# Reshaping a nanobody against Bradyrhizobium LexA

The starting design is a nanobody that sits against loops and helices of LexA, a putative SOS-response transcriptional repressor from Bradyrhizobium. All structures and binding effects described here are computed, not measured.

Target sequence: MNQMSDKAAPGFTPKQGQYLAFIDAYTRVNRRPPAERDIKHYFGVTPPTVHQMILTLERAGFICRTPGASRSIQVLVAPEDLPILQDHYQPVKTSVSRY

Starting design: EVQLVESGGGLVQAGGSLRLFCAASGFISDFYLVAWLRQAPGKRREWVAYILSDGRTNYADSVRDRFTISRDNAKNTVSLQMNSLKPEDTAIYFCAANDRRISYPLGRNEAWDHWGQGTQVTVSS

The two are predicted to dock like this:
Amino acid sequence: MNQMSDKAAPGFTPKQGQYLAFIDAYTRVNRRPPAERDIKHYFGVTPPTVHQMILTLERAGFICRTPGASRSIQVLVAPEDLPILQDHYQPVKTSVSRY
Amino acid sequence: EVQLVESGGGLVQAGGSLRLFCAASGFISDFYLVAWLRQAPGKRREWVAYILSDGRTNYADSVRDRFTISRDNAKNTVSLQMNSLKPEDTAIYFCAANDRRISYPLGRNEAWDHWGQGTQVTVSS
């Protein structure tokens, strides 16, 4: 019987991929995970929006975190499956300071 | 060929406790991720607890504070202590493992390199 093996596509949405890529990149540069406020500032979204995405990623198993502990996020997705992080997610009126 | 074998399933009264074990033919410590998943009748399979190679653990919200996943490298097992069992915990419980970081959501079969055959847990009211 023909088994369909599909190993090419990651199982996360483009938006989820950007969050995962940011968390990975931030952690590599800063040697510690981002707090939710760092994620909020990068994506220009509200704190509840960030928190809901974090819960969604955790439920899918893409990240591990310790509830109640800041900066505890660990990305479980293989680095080669992460998308390229977009540098300018916010409008041009954002701070000139960027990573 | 890595083989995973679950044991410890059975019938238990609501409020009771049960401990599941997962034994591996290879070294359990060589996996990046070992998890327990469950599938209740008519429902999708869901992960309930996992342990990473570095010892970090996580739990689904529905079982947090009632279930504890542990790894014993000397006995080459991963176990799931299940306390305060409820009828909704009734399911076939599977041990699964992945050799490396994941590419798929943990609820999908493609996320896992190795599977056990499953063990039935039934919680009577």
């Amino acid at each position: 019987m023909n088994q369909m093996s599909d190993k090419a596509a990651p199982g996360f949405t483009p938006k989820q991929g950007q969050y995962l890529a940011f968390i990975d990149a931030y952690t590599r540069v800063n040697r510690r995970p981002p707090a939710e406020r760092d994620i909020k500032h990068y994506f220009g979204v509200t704190p509840p929006t960030v928190h809901q995405m974090i819960l969604t990623l955790e439920r899918a198993g893409f990240i591990c975190r310790t509830p109640g502990a800041s900066r505890s996020i660990q990305v479980l997705v293989a680095p080669e499956d992460l998308p390229i992080l977009q540098d300018h997610y916010q409008p041009v009126k954002t701070s000139v300071s960027r990573y | 060929e890595v083989q995973l074998v679950e044991s410890g399933g059975g019938l238990v009264q609501a409020g009771g406790s049960l401990r599941l074990f997962c034994a591996a033919s290879g070294f359990i410590s060589d996996f990046y991720l070992v998890a327990w998943l469950r599938q209740a009748p008519g429902k999708r399979r869901e992960w309930v607890a996992y342990i990473l190679s570095d010892g970090r653990t996580n739990y689904a919200d529905s079982v947090r504070d009632r279930f504890t996943i542990s790894r014993d490298n000397a006995k080459n097992t991963v176990s799931l202590q299940m306390n305060s069992l409820k009828p909704e915990d009734t399911a076939i419980y599977f041990c699964a493992a992945n050799d490396r970081r994941i590419s798929y959501p943990l609820g999908r079969n493609e996320a896992w390199d190795h599977w056990g055959q499953g063990t039935q847990v039934t919680v009577s009211s």

Residues are numbered sequentially along each chain, not by an antibody scheme. The binder's CDR3 loop lies along target residues Leu76 to Ala78 and reaches Phe62. CDR2 covers target Cys64 and Gln74, and CDR1 also meets Leu76. From the framework, Trp47 and Asp61 engage target Arg59. Each variant is built on the best design so far, the current lead, and compared with it.

## 1. Arg101 to Pro, Ile102 to Pro, Asn109 to Asp

In CDR3, Arg101 rests against target Leu76, Val77 and Ala78. Binder Ile102 contacts target Phe62, Leu76 and Val77 and forms backbone hydrogen bonds with Leu76 and Ala78, while binder Asn109 has no steady partner. What do two prolines and an aspartate do here?

Result: The combination is predicted to be very harmful, and no reliable pose emerges. Proline lacks a backbone NH and restricts loop shape, so it may disrupt the backbone pairing, though no single change is isolated.

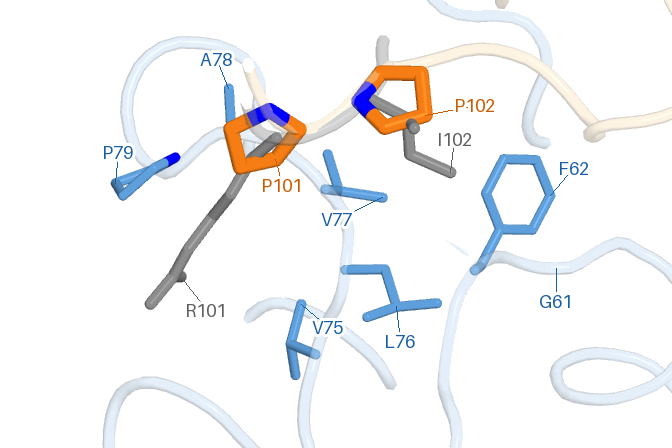
Arg101 to Pro and Ile102 to Pro near target Phe62 and Leu76 to Ala78, with old side chains gray, new ones orange and target residues blue. Throughout, dashed lines are the polar contacts of just the one model drawn; some don't hold up in repeat predictions, and the text doesn't count them.

## 2. Arg56 to Ala, Arg101 to Leu, Tyr104 to Glu

Arg56 in CDR2 lies against target Cys64 and Gln74 and hydrogen bonds to Thr66, Gln74 and the Ser72 backbone. In CDR3, Arg101 covers target Leu76 to Ala78, and Tyr104 grazes target Ala9, Gly11 and Phe62. How does a more negative binder fare?

Result: These changes are predicted to be very harmful, leaving the binder's placement uncertain. Losing the contacts of either arginine could contribute.

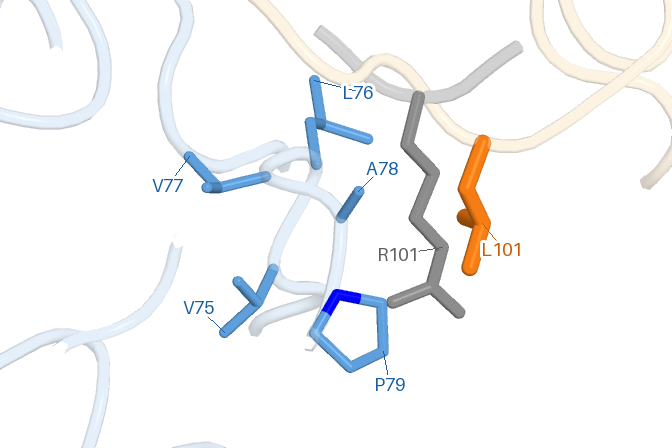
Arg101 to Leu beside target Val75 to Pro79.

## 3. Arg101 to Ser

Binder Arg101 lays a long side chain across target Leu76, Val77 and Ala78. Can small, polar serine take its place?

Result: Even alone, this change is predicted to be very harmful. The model finds no dependable pose, suggesting that the arginine side chain helps seat CDR3.

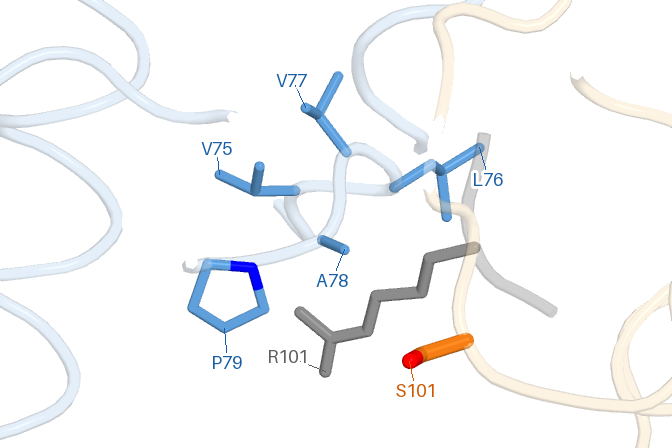
Arg101 to Ser with target Leu76, Val77 and Ala78.

## 4. Tyr104 to Phe

Binder Tyr104 only brushes target Ala9, Gly11 and Phe62. What happens when its ring loses the hydroxyl?

Result: The change is predicted to be harmless, with no clear gain, so the starting design remains the current lead. Phe104 lightly touches target Pro10, Gly11 and Phe62. The hydroxyl apparently adds little.

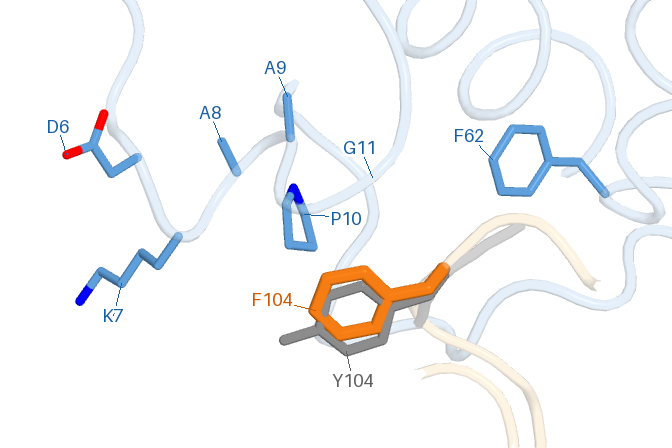
Tyr104 to Phe near target Ala9, Pro10, Gly11 and Phe62.

## 5. Arg56 to His, Arg101 to Trp, Tyr104 to Thr

Binder Arg56 bonds to target Thr66, Ser72 and Gln74. In CDR3, Arg101 covers target Leu76 to Ala78, and Tyr104 skims target Phe62. What if both arginines become rings while the tyrosine gives up its own?

Result: This set is predicted to be strongly harmful, with no trustworthy pose. Rigid rings may be poor substitutes for arginine's flexible reach, but the three effects cannot be separated.

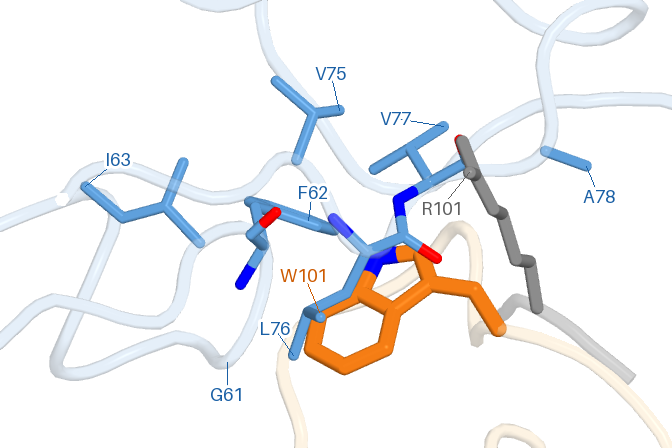
Arg101 to Trp, overlaid on the earlier design's pose, near target Phe62 and Val75 to Ala78.

## 6. Tyr32 to Ala, Tyr50 to Ile, Arg101 to Lys

Tyr32 in CDR1, Tyr50 in CDR2 and Arg101 in CDR3 all touch target Leu76. Tyr50 also meets target Cys64 and hydrogen bonds to the Ile63 backbone. What follows if the positive charge stays and both rings go?

Result: Together the changes are predicted to be very harmful, and the pose is unresolved. Thinner packing around Leu76 is a plausible cause, so this says little about lysine alone.

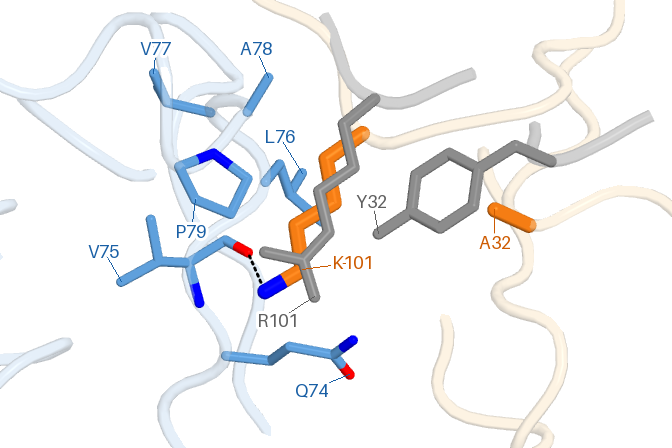
Tyr32 to Ala and Arg101 to Lys beside target Gln74 to Pro79.

## 7. Asp99 to Ser

Asp99 in CDR3 makes no consistent contact with the target. Does its charge matter?

Result: Serine is predicted to be harmless, performing about as well as the current lead, and is not adopted here. It also finds no steady partner, which may explain the tolerance.

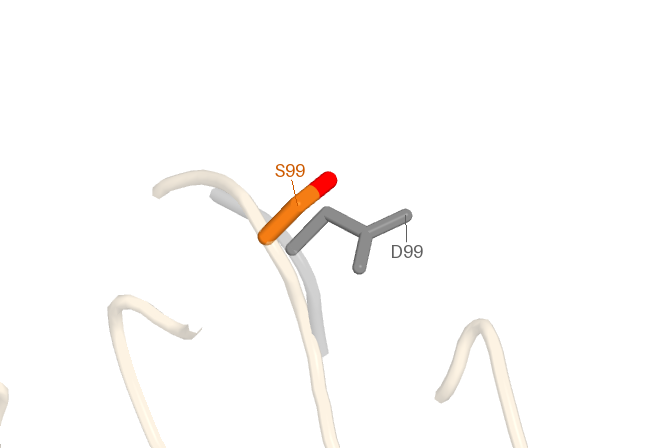
Asp99 to Ser, with no target residue close enough to draw.

## 8. Glu110 to Ser

Glu110 is another acidic CDR3 residue without a lasting target contact. How does serine fare at this position?

Result: This change is predicted to be harmful. Ser110 gains no steady contact, and elsewhere binder Arg56 loses its hydrogen bond to target Thr66. An indirect effect on loop shape is possible, but local contacts do not explain the outcome.

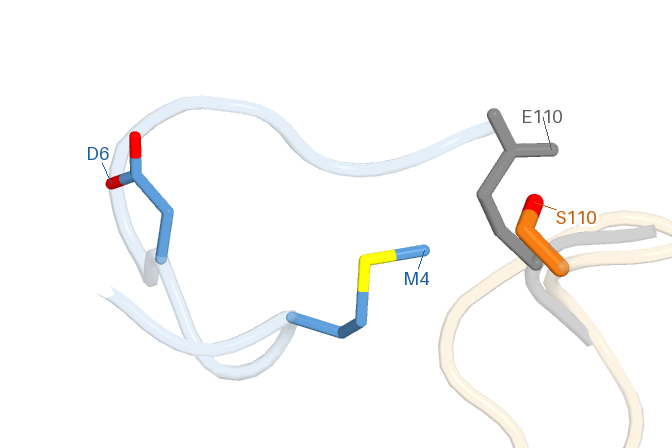
Glu110 to Ser with target Met4 and Asp6.

## 9. Arg56 to Asn, Asn58 to Val, Arg101 to Trp

Binder Arg56 reaches target Thr66, Ser72 and Gln74, and its CDR2 neighbor Asn58 hydrogen bonds to target Glu58. Binder Arg101 lies along target Leu76 to Ala78. Will less polar residues suit these sites?

Result: The trio is predicted to be very harmful, and the binder cannot be placed reliably. Lost CDR2 hydrogen bonds may add to the cost of replacing Arg101.

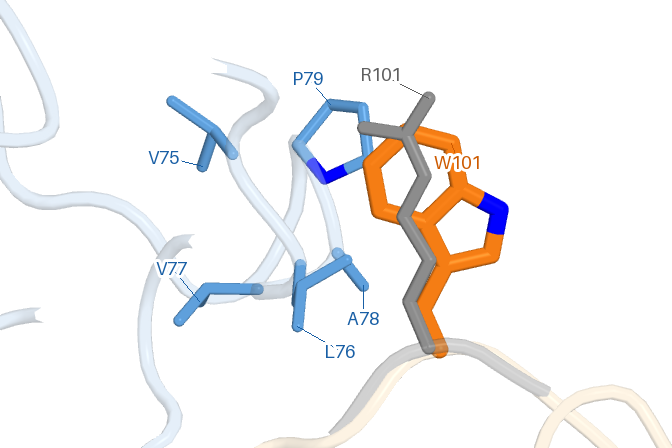
Arg101 to Trp alongside target Val75 to Pro79.

## 10. Tyr50 to Ile, Tyr104 to Gln, Leu106 to Gln

Binder Tyr50 engages target Ile63, Cys64 and Leu76. In CDR3, Tyr104 grazes target Phe62, while Leu106 touches target Gly61 and shares a backbone hydrogen bond with Ala60. What do isoleucine and two glutamines bring?

Result: They are predicted to be very harmful, yielding no convincing pose even with Arg101 intact. Loss of aromatic and nonpolar packing is a likely factor, although no one change can be blamed.

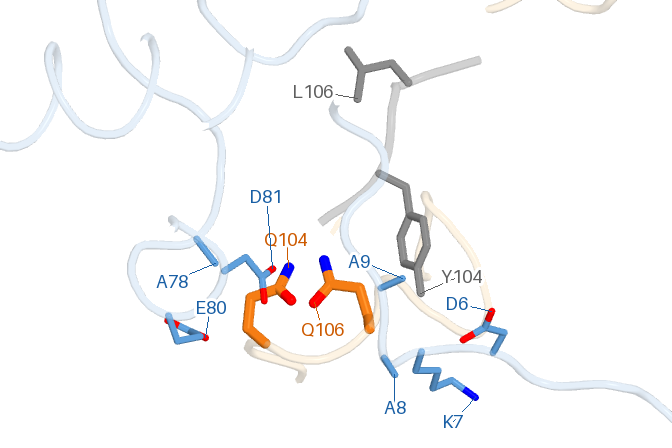
Tyr104 to Gln and Leu106 to Gln, overlaid on the earlier design's pose, with target Asp6 to Ala9, Ala78, Glu80 and Asp81.

## 11. Ile102 to Val, Tyr104 to Phe

Binder Ile102 sits against target Phe62, Leu76 and Val77, pairing its backbone with Leu76 and Ala78. Binder Tyr104 skims target Ala9, Gly11 and Phe62. What if both are trimmed slightly?

Result: The pair is predicted to be helpful, and this variant becomes the current lead. Val102 keeps the Phe62 and Leu76 contacts, including the Leu76 backbone bond, and Phe104 settles against Gly11. Binder Arg64 gains a salt bridge to target Glu58, and binder Arg101 a hydrogen bond to the target Val77 backbone. Since Phe104 alone was neutral, valine or the combination probably lets the loop seat better.

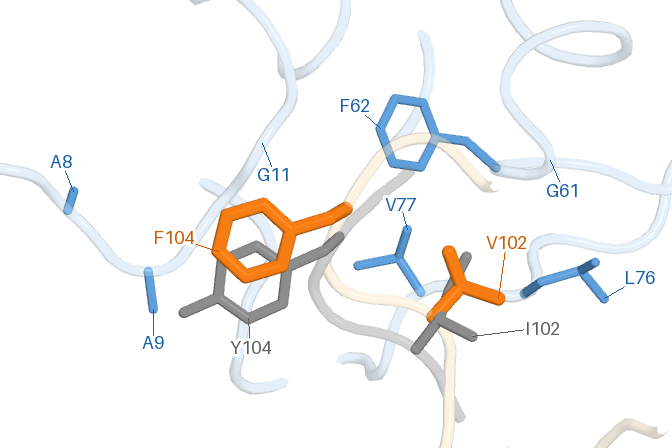
Ile102 to Val and Tyr104 to Phe among target Gly11, Phe62, Leu76 and Val77.

## 12. Asp54 to Leu

Asp54 in CDR2 makes only glancing contact with target Gln74. What does a nonpolar side chain do there?

Result: Leucine is predicted to be helpful and joins the current lead. It has no steady target contact, and binder Phe104 loses its packing against target Gly11, so the contacts leave this gain unexplained.

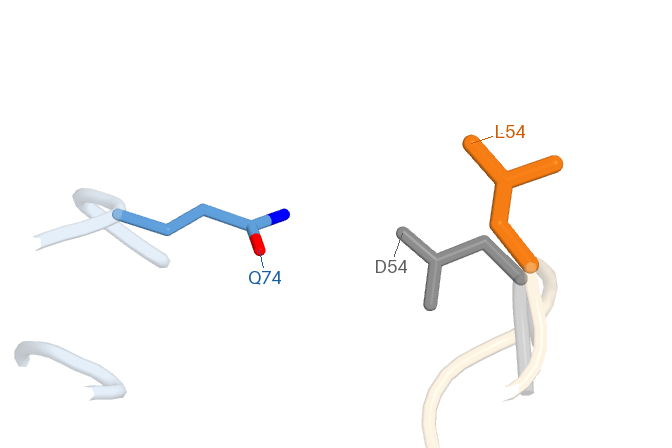
Asp54 to Leu near target Gln74.

## 13. Tyr32 to Phe, Leu54 to Asp, Asp99 to Ser

Binder Tyr32 now just brushes target Gln74, Val75 and Leu76, while binder Leu54 and Asp99 have no regular partners. What comes of removing the hydroxyl, restoring Asp54 and revisiting Ser99?

Result: This combination is predicted to be helpful, and all three changes enter the current lead. The pose shifts, and Phe32 presses against Gln74 and Leu76, while Asp54 and Ser99 make no steady contact. Binder Leu33 now meets target Leu76, binder Trp47 touches target Gly61, and binder Tyr50 bonds to that glycine's backbone. In exchange, Trp47 loses its bond to target Arg59, and binder Arg56 releases target Cys64 and Thr66. Closer nonpolar packing around Leu76 may be the benefit, but the credit belongs to the set.

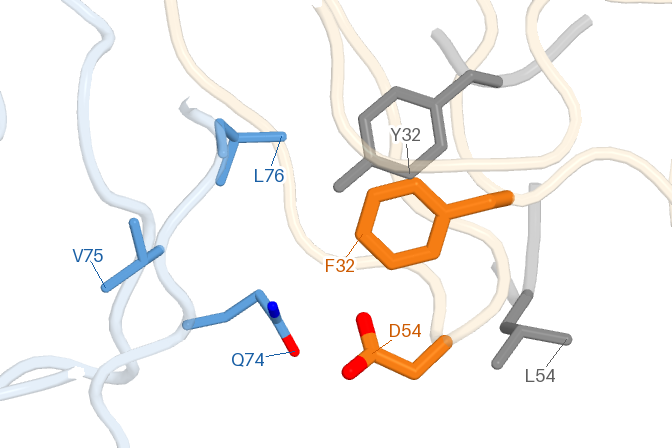
Tyr32 to Phe and Leu54 to Asp with target Gln74, Val75 and Leu76.

## 14. Arg101 to Phe

Binder Arg101 now forms a salt bridge with target Asp24, hydrogen bonds to the Val75 and Val77 backbones, and lies against Val75, Leu76, Val77 and Pro79. Would phenylalanine suit this largely nonpolar patch?

Result: The swap is predicted to be very harmful. Phe101 contacts target Leu76 through Pro79 but makes none of those polar bonds. Binder Trp47, Arg56 and Asn58 regain hydrogen bonds, while Phe32, Leu33 and Trp47 lose packing contacts. A ring apparently cannot replace arginine's charged, hydrogen-donating tip.

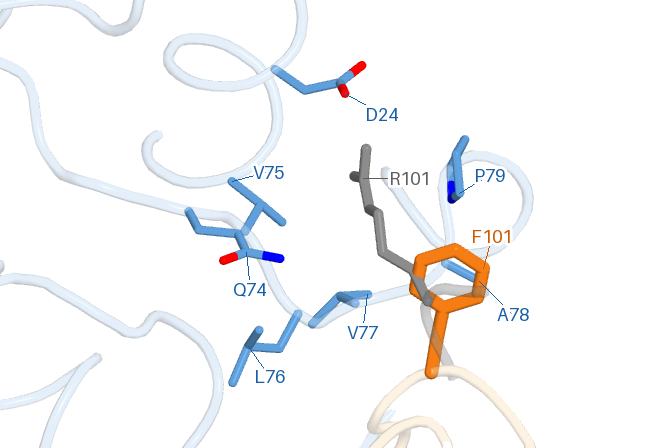
Arg101 to Phe with target Asp24 and Gln74 to Pro79.

## 15. Tyr50 to Trp, Arg56 to Gln, Tyr59 to Trp

Binder Tyr50 bonds to the target Gly61 and Ile63 backbones and touches Gly61, Cys64 and Leu76. Binder Arg56 bonds to the target Ser72 backbone, and binder Tyr59 has no stable contact. How does CDR2 take two larger rings and a glutamine?

Result: The changes are predicted to be strongly harmful, leaving no settled pose. Tryptophan at position 50 may crowd the site and lacks tyrosine's hydroxyl, though the other changes could matter too.

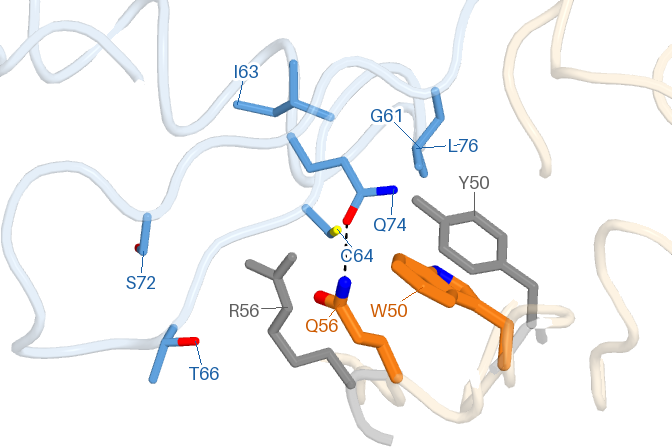
Tyr50 to Trp and Arg56 to Gln near target Gly61, Ile63, Cys64 and Ser72.

## 16. Phe32 to His, Asn58 to Asp, Ser103 to Thr

Binder Phe32 rests on target Gln74 and Leu76, binder Asn58 bonds to the target Glu58 and Ile63 backbones, and binder Ser103 bonds to target Asp81. Can residues of similar shape do these jobs?

Result: As a group they are predicted to be very harmful, with no credible placement. One possibility is that aspartate, lacking asparagine's side-chain hydrogen donor, is also repelled by target Glu58.

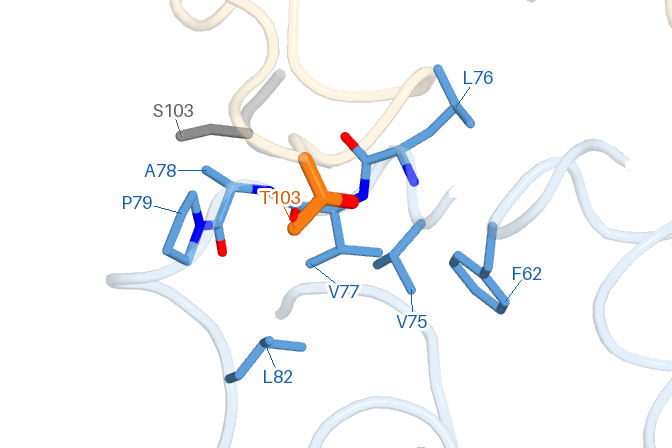
Ser103 to Thr, overlaid on the earlier design's pose, near target Phe62, Val75 to Pro79 and Leu82.

## 17. Tyr59 to Gln, Arg101 to Ile

Binder Tyr59 has no steady partner, while Arg101 engages target Asp24, Val75 to Val77 and Pro79. What do glutamine and a branched nonpolar residue offer?

Result: This pair is predicted to be very harmful, and the pose becomes uncertain. Given the single changes at position 101, losing arginine is the likelier cause.

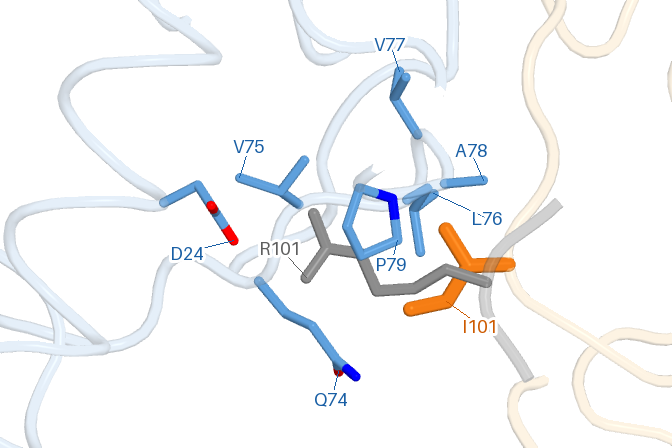
Arg101 to Ile beside target Asp24 and Gln74 to Pro79.

## 18. Leu52 to Met

Leu52 in CDR2 lies against target Cys64 and Gln74. Does a more flexible nonpolar side chain make a difference?

Result: Methionine is predicted to be harmless but no real improvement, so the current lead keeps leucine. Met52 touches the same residues, suggesting that either shape fits.

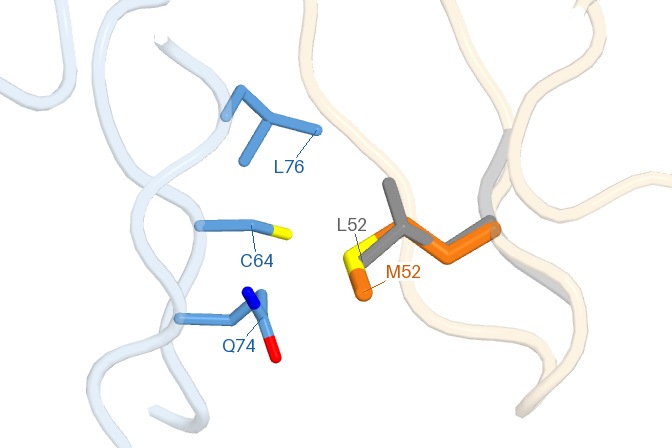
Leu52 to Met with target Cys64, Gln74 and Leu76.

## The best design and what this target wants

Variant 13 is the best overall and is predicted to be far better than the start. It carries Tyr32 to Phe, Asp99 to Ser, Ile102 to Val and Tyr104 to Phe, with position 54 back at aspartate.

Final design: EVQLVESGGGLVQAGGSLRLFCAASGFISDFFLVAWLRQAPGKRREWVAYILSDGRTNYADSVRDRFTISRDNAKNTVSLQMNSLKPEDTAIYFCAANSRRVSFPLGRNEAWDHWGQGTQVTVSS

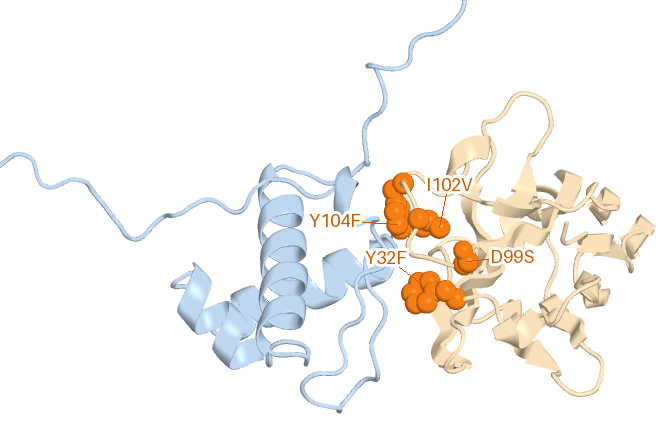
The whole final complex, with the target pale blue, the binder pale orange and side chains that differ from the start as orange spheres.

The predictions most clearly favor arginine at binder position 101, where it combines packing, hydrogen bonds to the target backbone and a salt bridge to target Asp24. Beside it, they favor a compact Val102 whose backbone pairs with target Leu76 and Ala78, and retain a small, polar Ser103 bonded to target Asp81.

They also favor surrounding target Leu76 with aromatic and nonpolar side chains: binder Phe32, Leu33, Tyr50 and Phe104. Binder position 52 accepts leucine or methionine. Binder Tyr50, Arg56 and Asn58 supply hydrogen bonds to the target backbone, and binder Asp61 pairs with target Arg59, although none of these four was changed alone.

The predictions argue against replacing binder Arg101 or changing Glu110 to serine. With less certainty, because the changes came in groups, they also disfavor prolines in the paired stretch of CDR3 and the removal of CDR2's hydrogen-bonding side chains.